The target is an HPr family phosphocarrier protein, one of the small proteins that relay phosphoryl groups in bacteria. The site spans a helical patch, the neighbouring strands and their connecting loops.

Target sequence: MISKKVTIKNPTGLHLRPAGLFCKMALEYESKITFRYRESEGNAKSVLSVLGACIKSGDTIEIVCEGKDESKALDAMVELVESGIGE

Starting nanobody: EVQLVESGGGVVQPGGSLRLSCAASGFTSDVVFDSWVRQAPGKGPEWVSSISYRNGQTYYADSVKGRFTISRDNSKNTLYLQMNSLRPEDTALYYCAREYFDGDGLDFKSSQGTLVTVSS

In silico complex, binder last:
Amino acid sequence: MISKKVTIKNPTGLHLRPAGLFCKMALEYESKITFRYRESEGNAKSVLSVLGACIKSGDTIEIVCEGKDESKALDAMVELVESGIGE
Amino acid sequence: EVQLVESGGGVVQPGGSLRLSCAASGFTSDVVFDSWVRQAPGKGPEWVSSISYRNGQTYYADSVKGRFTISRDNSKNTLYLQMNSLRPEDTALYYCAREYFDGDGLDFKSSQGTLVTVSS
């Protein structure tokens, strides 16, 4: 199990399109991928979970990966967020 | 087209239990999750729990972890949510949703909802 905190840089936060891209990246990996936001845990692979968290631009989340490919999963998720999630 | 019909809502006292059911009918391909979502009066939707369609892995929001259990009976195409140790803050409209790939995008279809009221 490994994790890293990242700050959401894109202007719309994890809303609509960025949420979809975030979930699609997470779904590429076998590892269980969760996120922590405001002391709550969410499912990084579920668009309903990500949208429901209402994560805004400038917010920090912790991405947690656990599984065979956890290092690759975490690296991919962090890089996606730091790149602005397609914005 | 898929239809989702939920049942099991009602009024229950704090500390009580309820079991919600969500029967799916129709055809859906590339299903990723079946999920429960709730919406309390005056608040936005809150994701509660998901179960992976492929491998049965379960996920829970911290607010319900240890009290709620998601499960699925594939032979009946039915999703369940066992809710124990209910609290007044669990009062909400509960609905089920199916998350799936629609071509190259993620989408979902949801039920209309069943009201759960936790009050003394």

Numbering is sequential along each chain, not by an antibody scheme. The target's helices offer C23, K24, L27, V47 and L48, a mostly hydrophobic set. Its strands present the more polar K32, T34, R36, E41 and N43, and a loop adds K45 and S46.

Structures and outcomes here are computed, not measured: each effect reflects how a structure prediction rates the interface. Each variant is compared with the reference, the best design so far, and all changes are in the nanobody.

Problem: What does Y59→R, in the strand following CDR2, do to the starting design?

Solution: Predicted binding is much weaker. The tyrosine lies against the target's K32, T34 and N43, whereas the arginine variant cannot be placed reliably. Losing a flat ring and bringing a positive charge near K32 may both contribute.

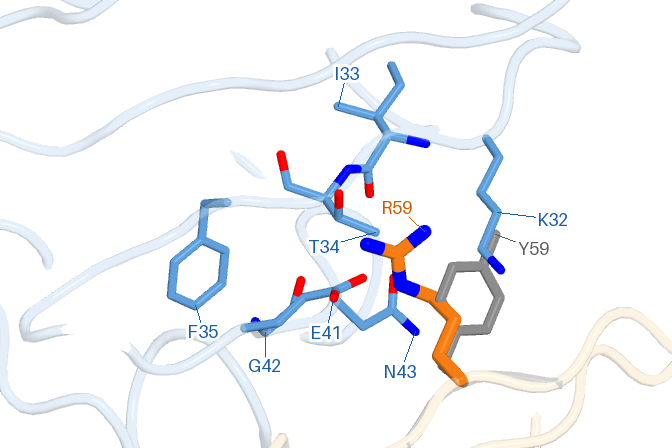
Y59→R overlaid on the reference pose near target K32, T34 and N43, with the old side chain gray, the new one orange and target residues blue. Dashes in these pictures mark polar contacts in a single prediction; a bond that most other predictions lack is treated as absent in the text.

Problem: How do two aspartates in CDR2, S52→D and Q57→D, fare?

Solution: The predicted effect is neutral, so the reference stays. Position 52 makes no lasting contact in either form, and position 57 loses only a glancing touch with the target's K32.

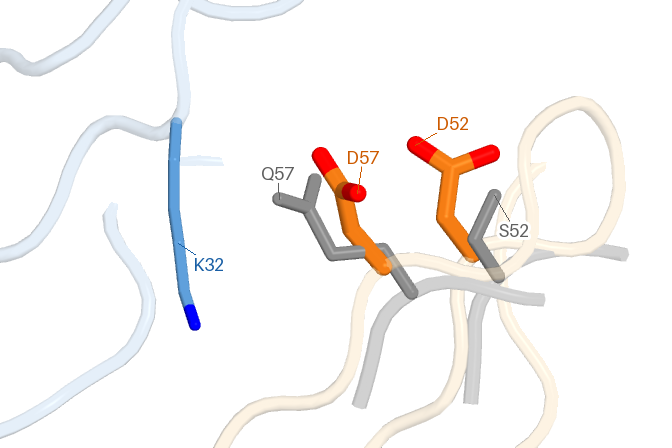
S52→D and Q57→D, with target K32.

Problem: What if Q57→D is paired with G105→E in CDR3?

Solution: This variant outperforms the reference in silico, and both changes are carried forward. Position 57 still only grazes the target's K32, and position 105 has no steady partner before or after. The binder's F33 gains contact with target N43, but the contacts do not clearly explain the improvement, and neither change can be credited alone.

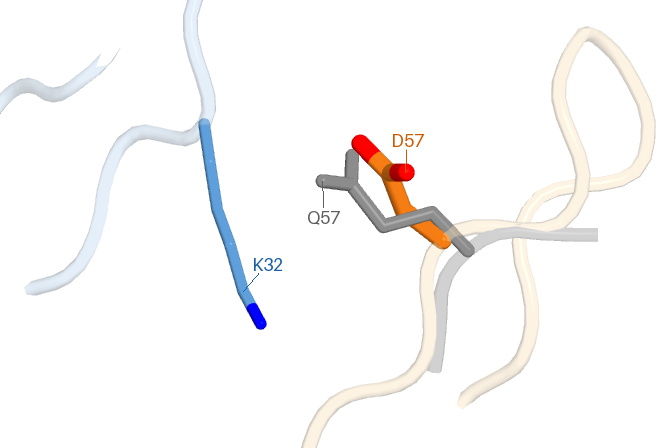
Q57→D beside target K32.

Problem: What happens when Y59→N replaces the ring with a small amide?

Solution: The change is predicted to weaken binding. Asparagine hydrogen-bonds to the target's N43 but gives up the tyrosine's packing against K32 and T34. Next door, the binder's T58 loses its backbone hydrogen bond to K32. One new polar link seems poor compensation for a broad aromatic surface.

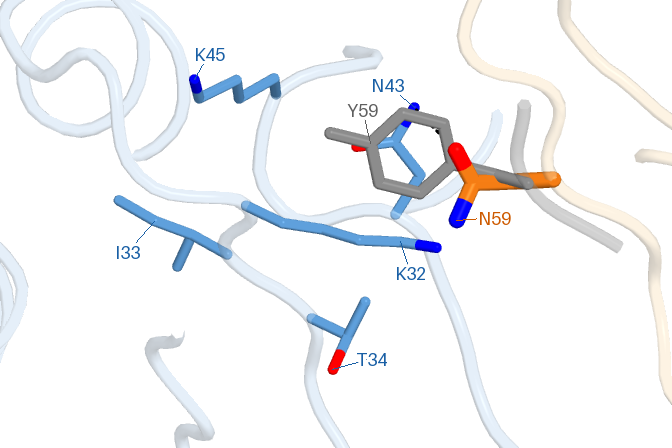
Y59→N with target K32, T34 and N43.

Problem: How does the longer amide of Y59→Q compare with the reference?

Solution: It also underperforms in silico. Of the tyrosine's three target partners, glutamine keeps only N43, and the backbone bond from binder T58 disappears again. Extra reach apparently does not replace the ring's shape.

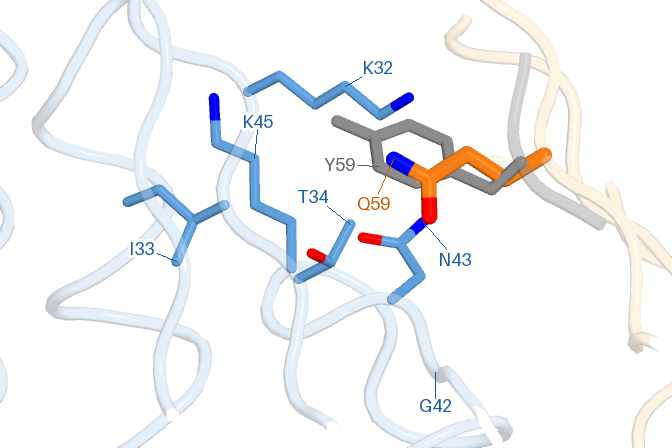
Y59→Q with target K32, T34 and N43.

Problem: What does a ring-to-amide swap do in CDR1, with F33→Q?

Solution: Predicted binding is stronger, and Q33 joins the reference. Phenylalanine rests against the target's N43, K45 and S46. Glutamine keeps the K45 contact and hydrogen-bonds to N43, although the binder's W47 loses touch with target L48. This polar stretch plausibly suits a side chain that can share hydrogen bonds.

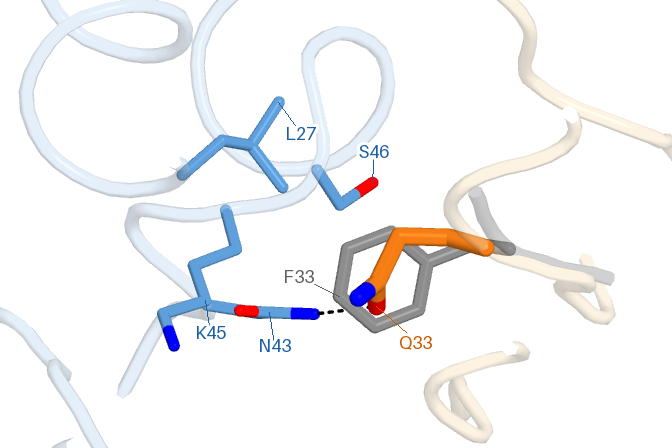
F33→Q among target L27, N43, K45 and S46.

Problem: What follows from enlarging two residues at the ends of CDR2, with S50→Y and T58→Q?

Solution: The pair is expected to reduce affinity sharply. Tyrosine keeps serine's hydrogen bond to the target's N43 and adds packing there, but position 58 loses its backbone bond to target K32. The binder's Y59 also parts from N43, and its Q33 from target K45. Added bulk may be displacing neighbours, though either change could be responsible.

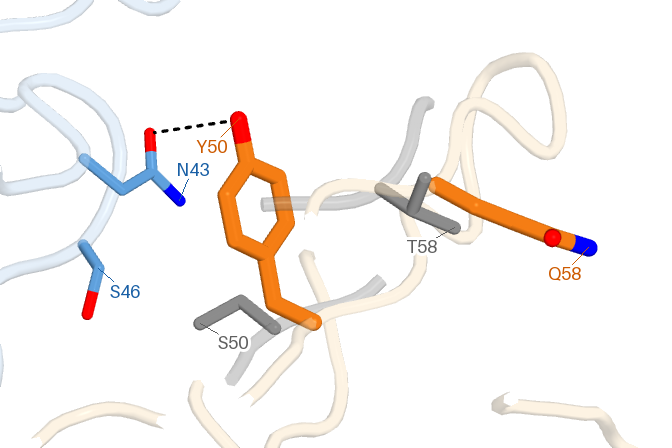
S50→Y and T58→Q, with target N43 and S46.

Problem: How does the design respond to D104→S and L106→Y in CDR3?

Solution: The predicted effect is strongly negative. Serine preserves the backbone hydrogen bond to the target's K24 but cannot make aspartate's salt bridge. Tyrosine retains leucine's contacts with target C23 and L27, loses K24, and reaches V47 and the backbone of K45. Both positions thus loosen their hold on K24, which may outweigh the new contacts.

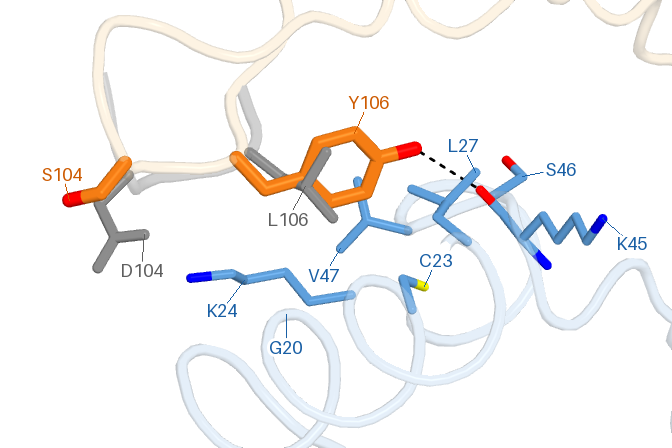
D104→S and L106→Y near target C23, K24, L27, K45 and V47.

Problem: What about introducing a negative charge with L106→D alone?

Solution: Predicted binding is far weaker. Leucine covers the target's C23, K24 and L27, while aspartate merely brushes G20 and C23. Despite the nearby lysine, this helical surface appears to favor hydrophobic packing over a short, charged group that is costly to pull out of water.

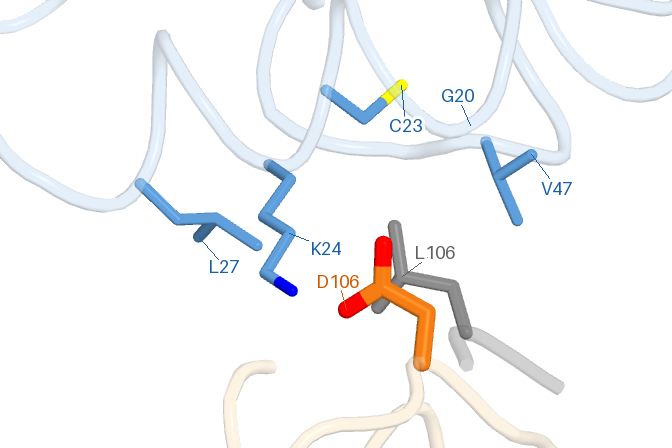
L106→D with target G20, C23, K24 and L27.

Problem: What comes of combining E99→I and L106→G, both in CDR3?

Solution: The variant underperforms badly in silico. In the reference, E99 hydrogen-bonds to the target's S46 and the backbone of V47, while L106 sits on the helical patch. Isoleucine cannot form those bonds, and glycine has no side chain to pack. No reliable arrangement of the complex emerges, and this variant cannot separate the two losses.

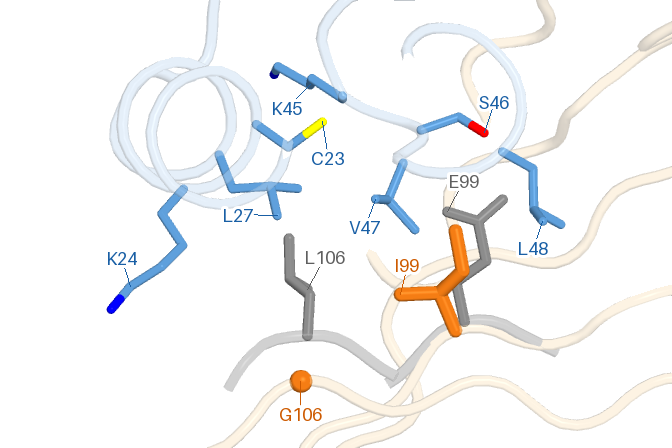
E99→I and L106→G overlaid on the reference pose, with target C23, L27, S46 and V47.

Problem: Where does Y59→F together with L106→D lead?

Solution: The combination is predicted to weaken binding greatly. Phenylalanine keeps the tyrosine's contacts with target K32, T34 and N43, but aspartate trades target C23, K24 and L27 for V47 alone. L106→D is the likelier cause, given its result alone. Whether Y59 needs its hydroxyl remains open.

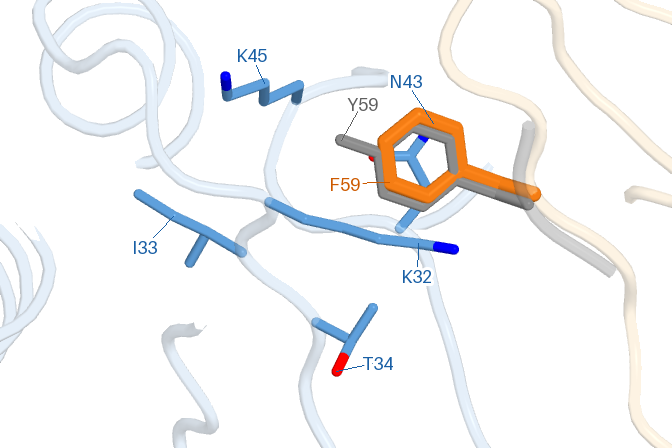
Y59→F with target K32, T34 and N43.

Problem: What is the effect of Q33→T in CDR1 with D57→Y in CDR2?

Solution: Predicted binding is about the same, and the reference is kept. Threonine replaces glutamine's hydrogen bond to the target's N43 with one to the backbone of K45. Tyrosine settles against target K32, which aspartate only skims. Both changes may be tolerated, or their effects may cancel.

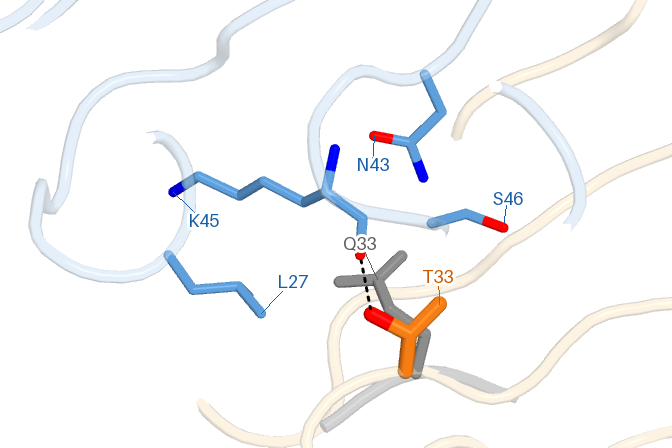
Q33→T near target N43, K45 and S46.

Problem: What does one extra carbon in CDR1, V31→I, do?

Solution: It is expected to enhance affinity, and this variant becomes the reference. Neither valine nor isoleucine touches the target consistently, so the contacts offer no explanation. An indirect effect on the loop's shape is one possibility.

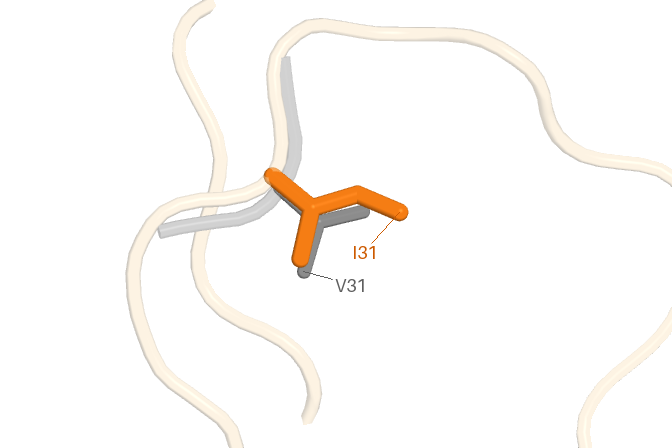
V31→I, with no target residue close enough to draw.

Problem: How do the adjacent changes T58→N and Y59→E play out?

Solution: Their predicted effect is heavily negative. Glutamate forms a salt bridge with the target's K32 but drops the ring's contacts with T34 and N43, and position 58 loses its backbone bond. The binder's Q33 also loses its hydrogen bond to target N43, and its K65 the salt bridge to target E41. One new charge pair seems unable to offset so much disruption.

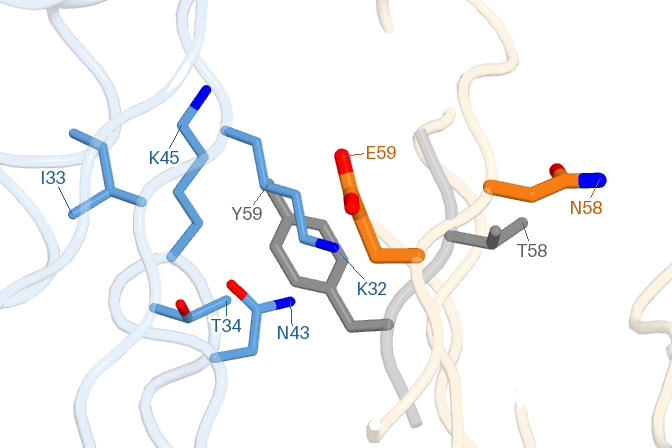
T58→N and Y59→E with target K32, T34 and N43.

Problem: What happens with S35→M, in the strand after CDR1?

Solution: Modelled binding becomes much weaker. Serine sits at the fringe of the target's S46 and L48. Methionine presses against S46, and the binder's E99 exchanges its packing on L48 for a bond to that residue's backbone. The longer side chain may crowd an already fitted region.

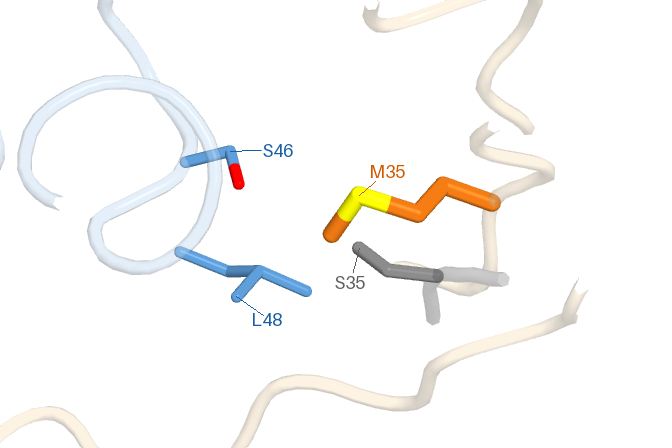
S35→M beside target S46 and L48.

Problem: What does E99→I do by itself?

Solution: It is expected to reduce affinity severely. Glutamate bonds to the target's S46 and V47 backbone and lies against L48, whereas the isoleucine variant has no dependable modelled position. Backbone NH groups at the start of a helix often welcome a carboxylate, which may explain why glutamate suits a spot with such hydrophobic neighbours.

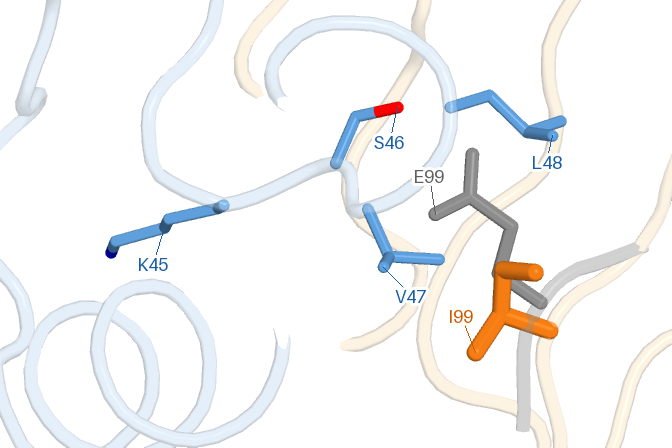
E99→I overlaid on the reference pose near target S46, V47 and L48.

Problem: What if D104→G removes a CDR3 side chain?

Solution: Predicted affinity is essentially unchanged, and the reference stands. In the current reference, D104 holds the target's K24 only through a backbone hydrogen bond, without the earlier salt bridge. Glycine makes the same bond, so the side chain appears dispensable here.

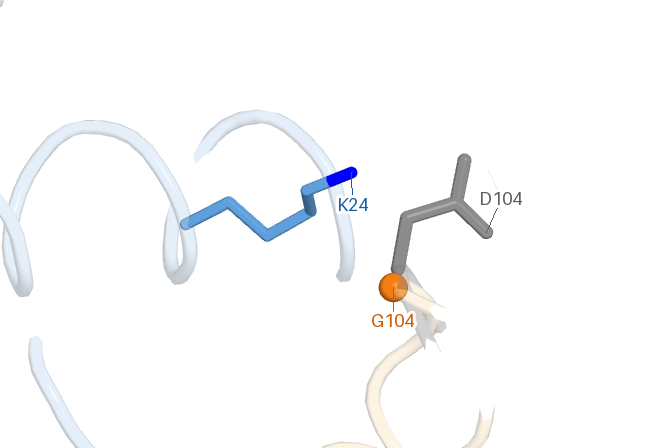
D104→G beside target K24.

Problem: How does S50→T, an added methyl group at the edge of CDR2, fare?

Solution: It underperforms by a wide margin in silico. Serine's hydrogen bond to the target's N43 is lost, leaving threonine in faint contact with N43 and S46. The binder's Q33 loses its own bond to N43 as well. Even a small branch seems enough to upset this polar network.

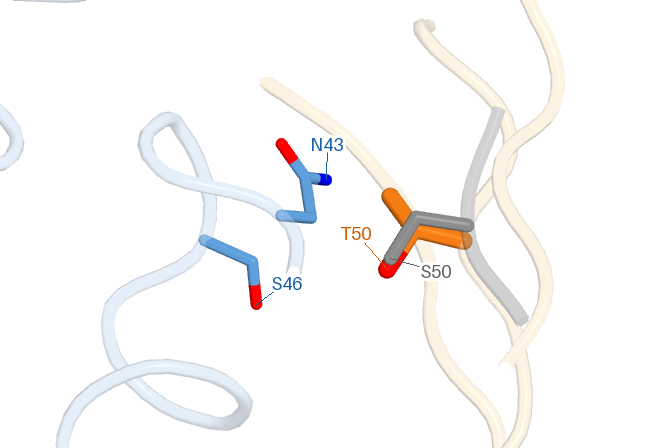
S50→T with target N43 and S46.

The best design overall carries V31→I, F33→Q, Q57→D and G105→E. Its predicted binding is far stronger than the starting nanobody's, and its interface is modelled with confidence.

Final sequence: EVQLVESGGGVVQPGGSLRLSCAASGFTSDIVQDSWVRQAPGKGPEWVSSISYRNGDTYYADSVKGRFTISRDNSKNTLYLQMNSLRPEDTALYYCAREYFDGDELDFKSSQGTLVTVSS

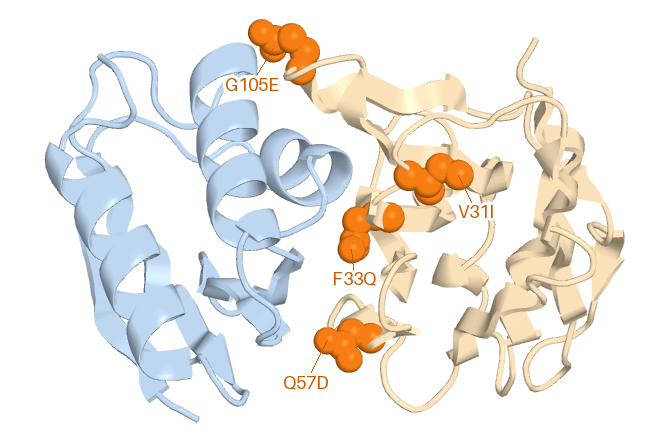
The final complex, with the target pale blue, the binder pale orange and the side chains changed from the start as orange spheres.

For this target, the predictions favor a binder that matches each patch's chemistry. An aromatic ring at binder position 59 spans the target's K32, T34 and N43, alongside a backbone bond from position 58. Leucine at 106 covers the helix around target C23 and L27, and glutamate at 99 bonds to target S46 and the V47 backbone. Around target N43, they favor a small serine at 50 and a hydrogen-bonding side chain such as glutamine at 33. The binder's V32, W47, F101 and F108 add packing, and its D62 and K65 add salt bridges, though no variant tests them. Its I31 and the D57/E105 pair are favored for reasons the contacts leave unclear.

The predictions argue against amides or charges at 59, aspartate at 106, isoleucine at 99 and extra bulk at 35 or 50. They also caution against gaining one hydrogen bond or salt bridge at the cost of the broad packing at 59 or 106.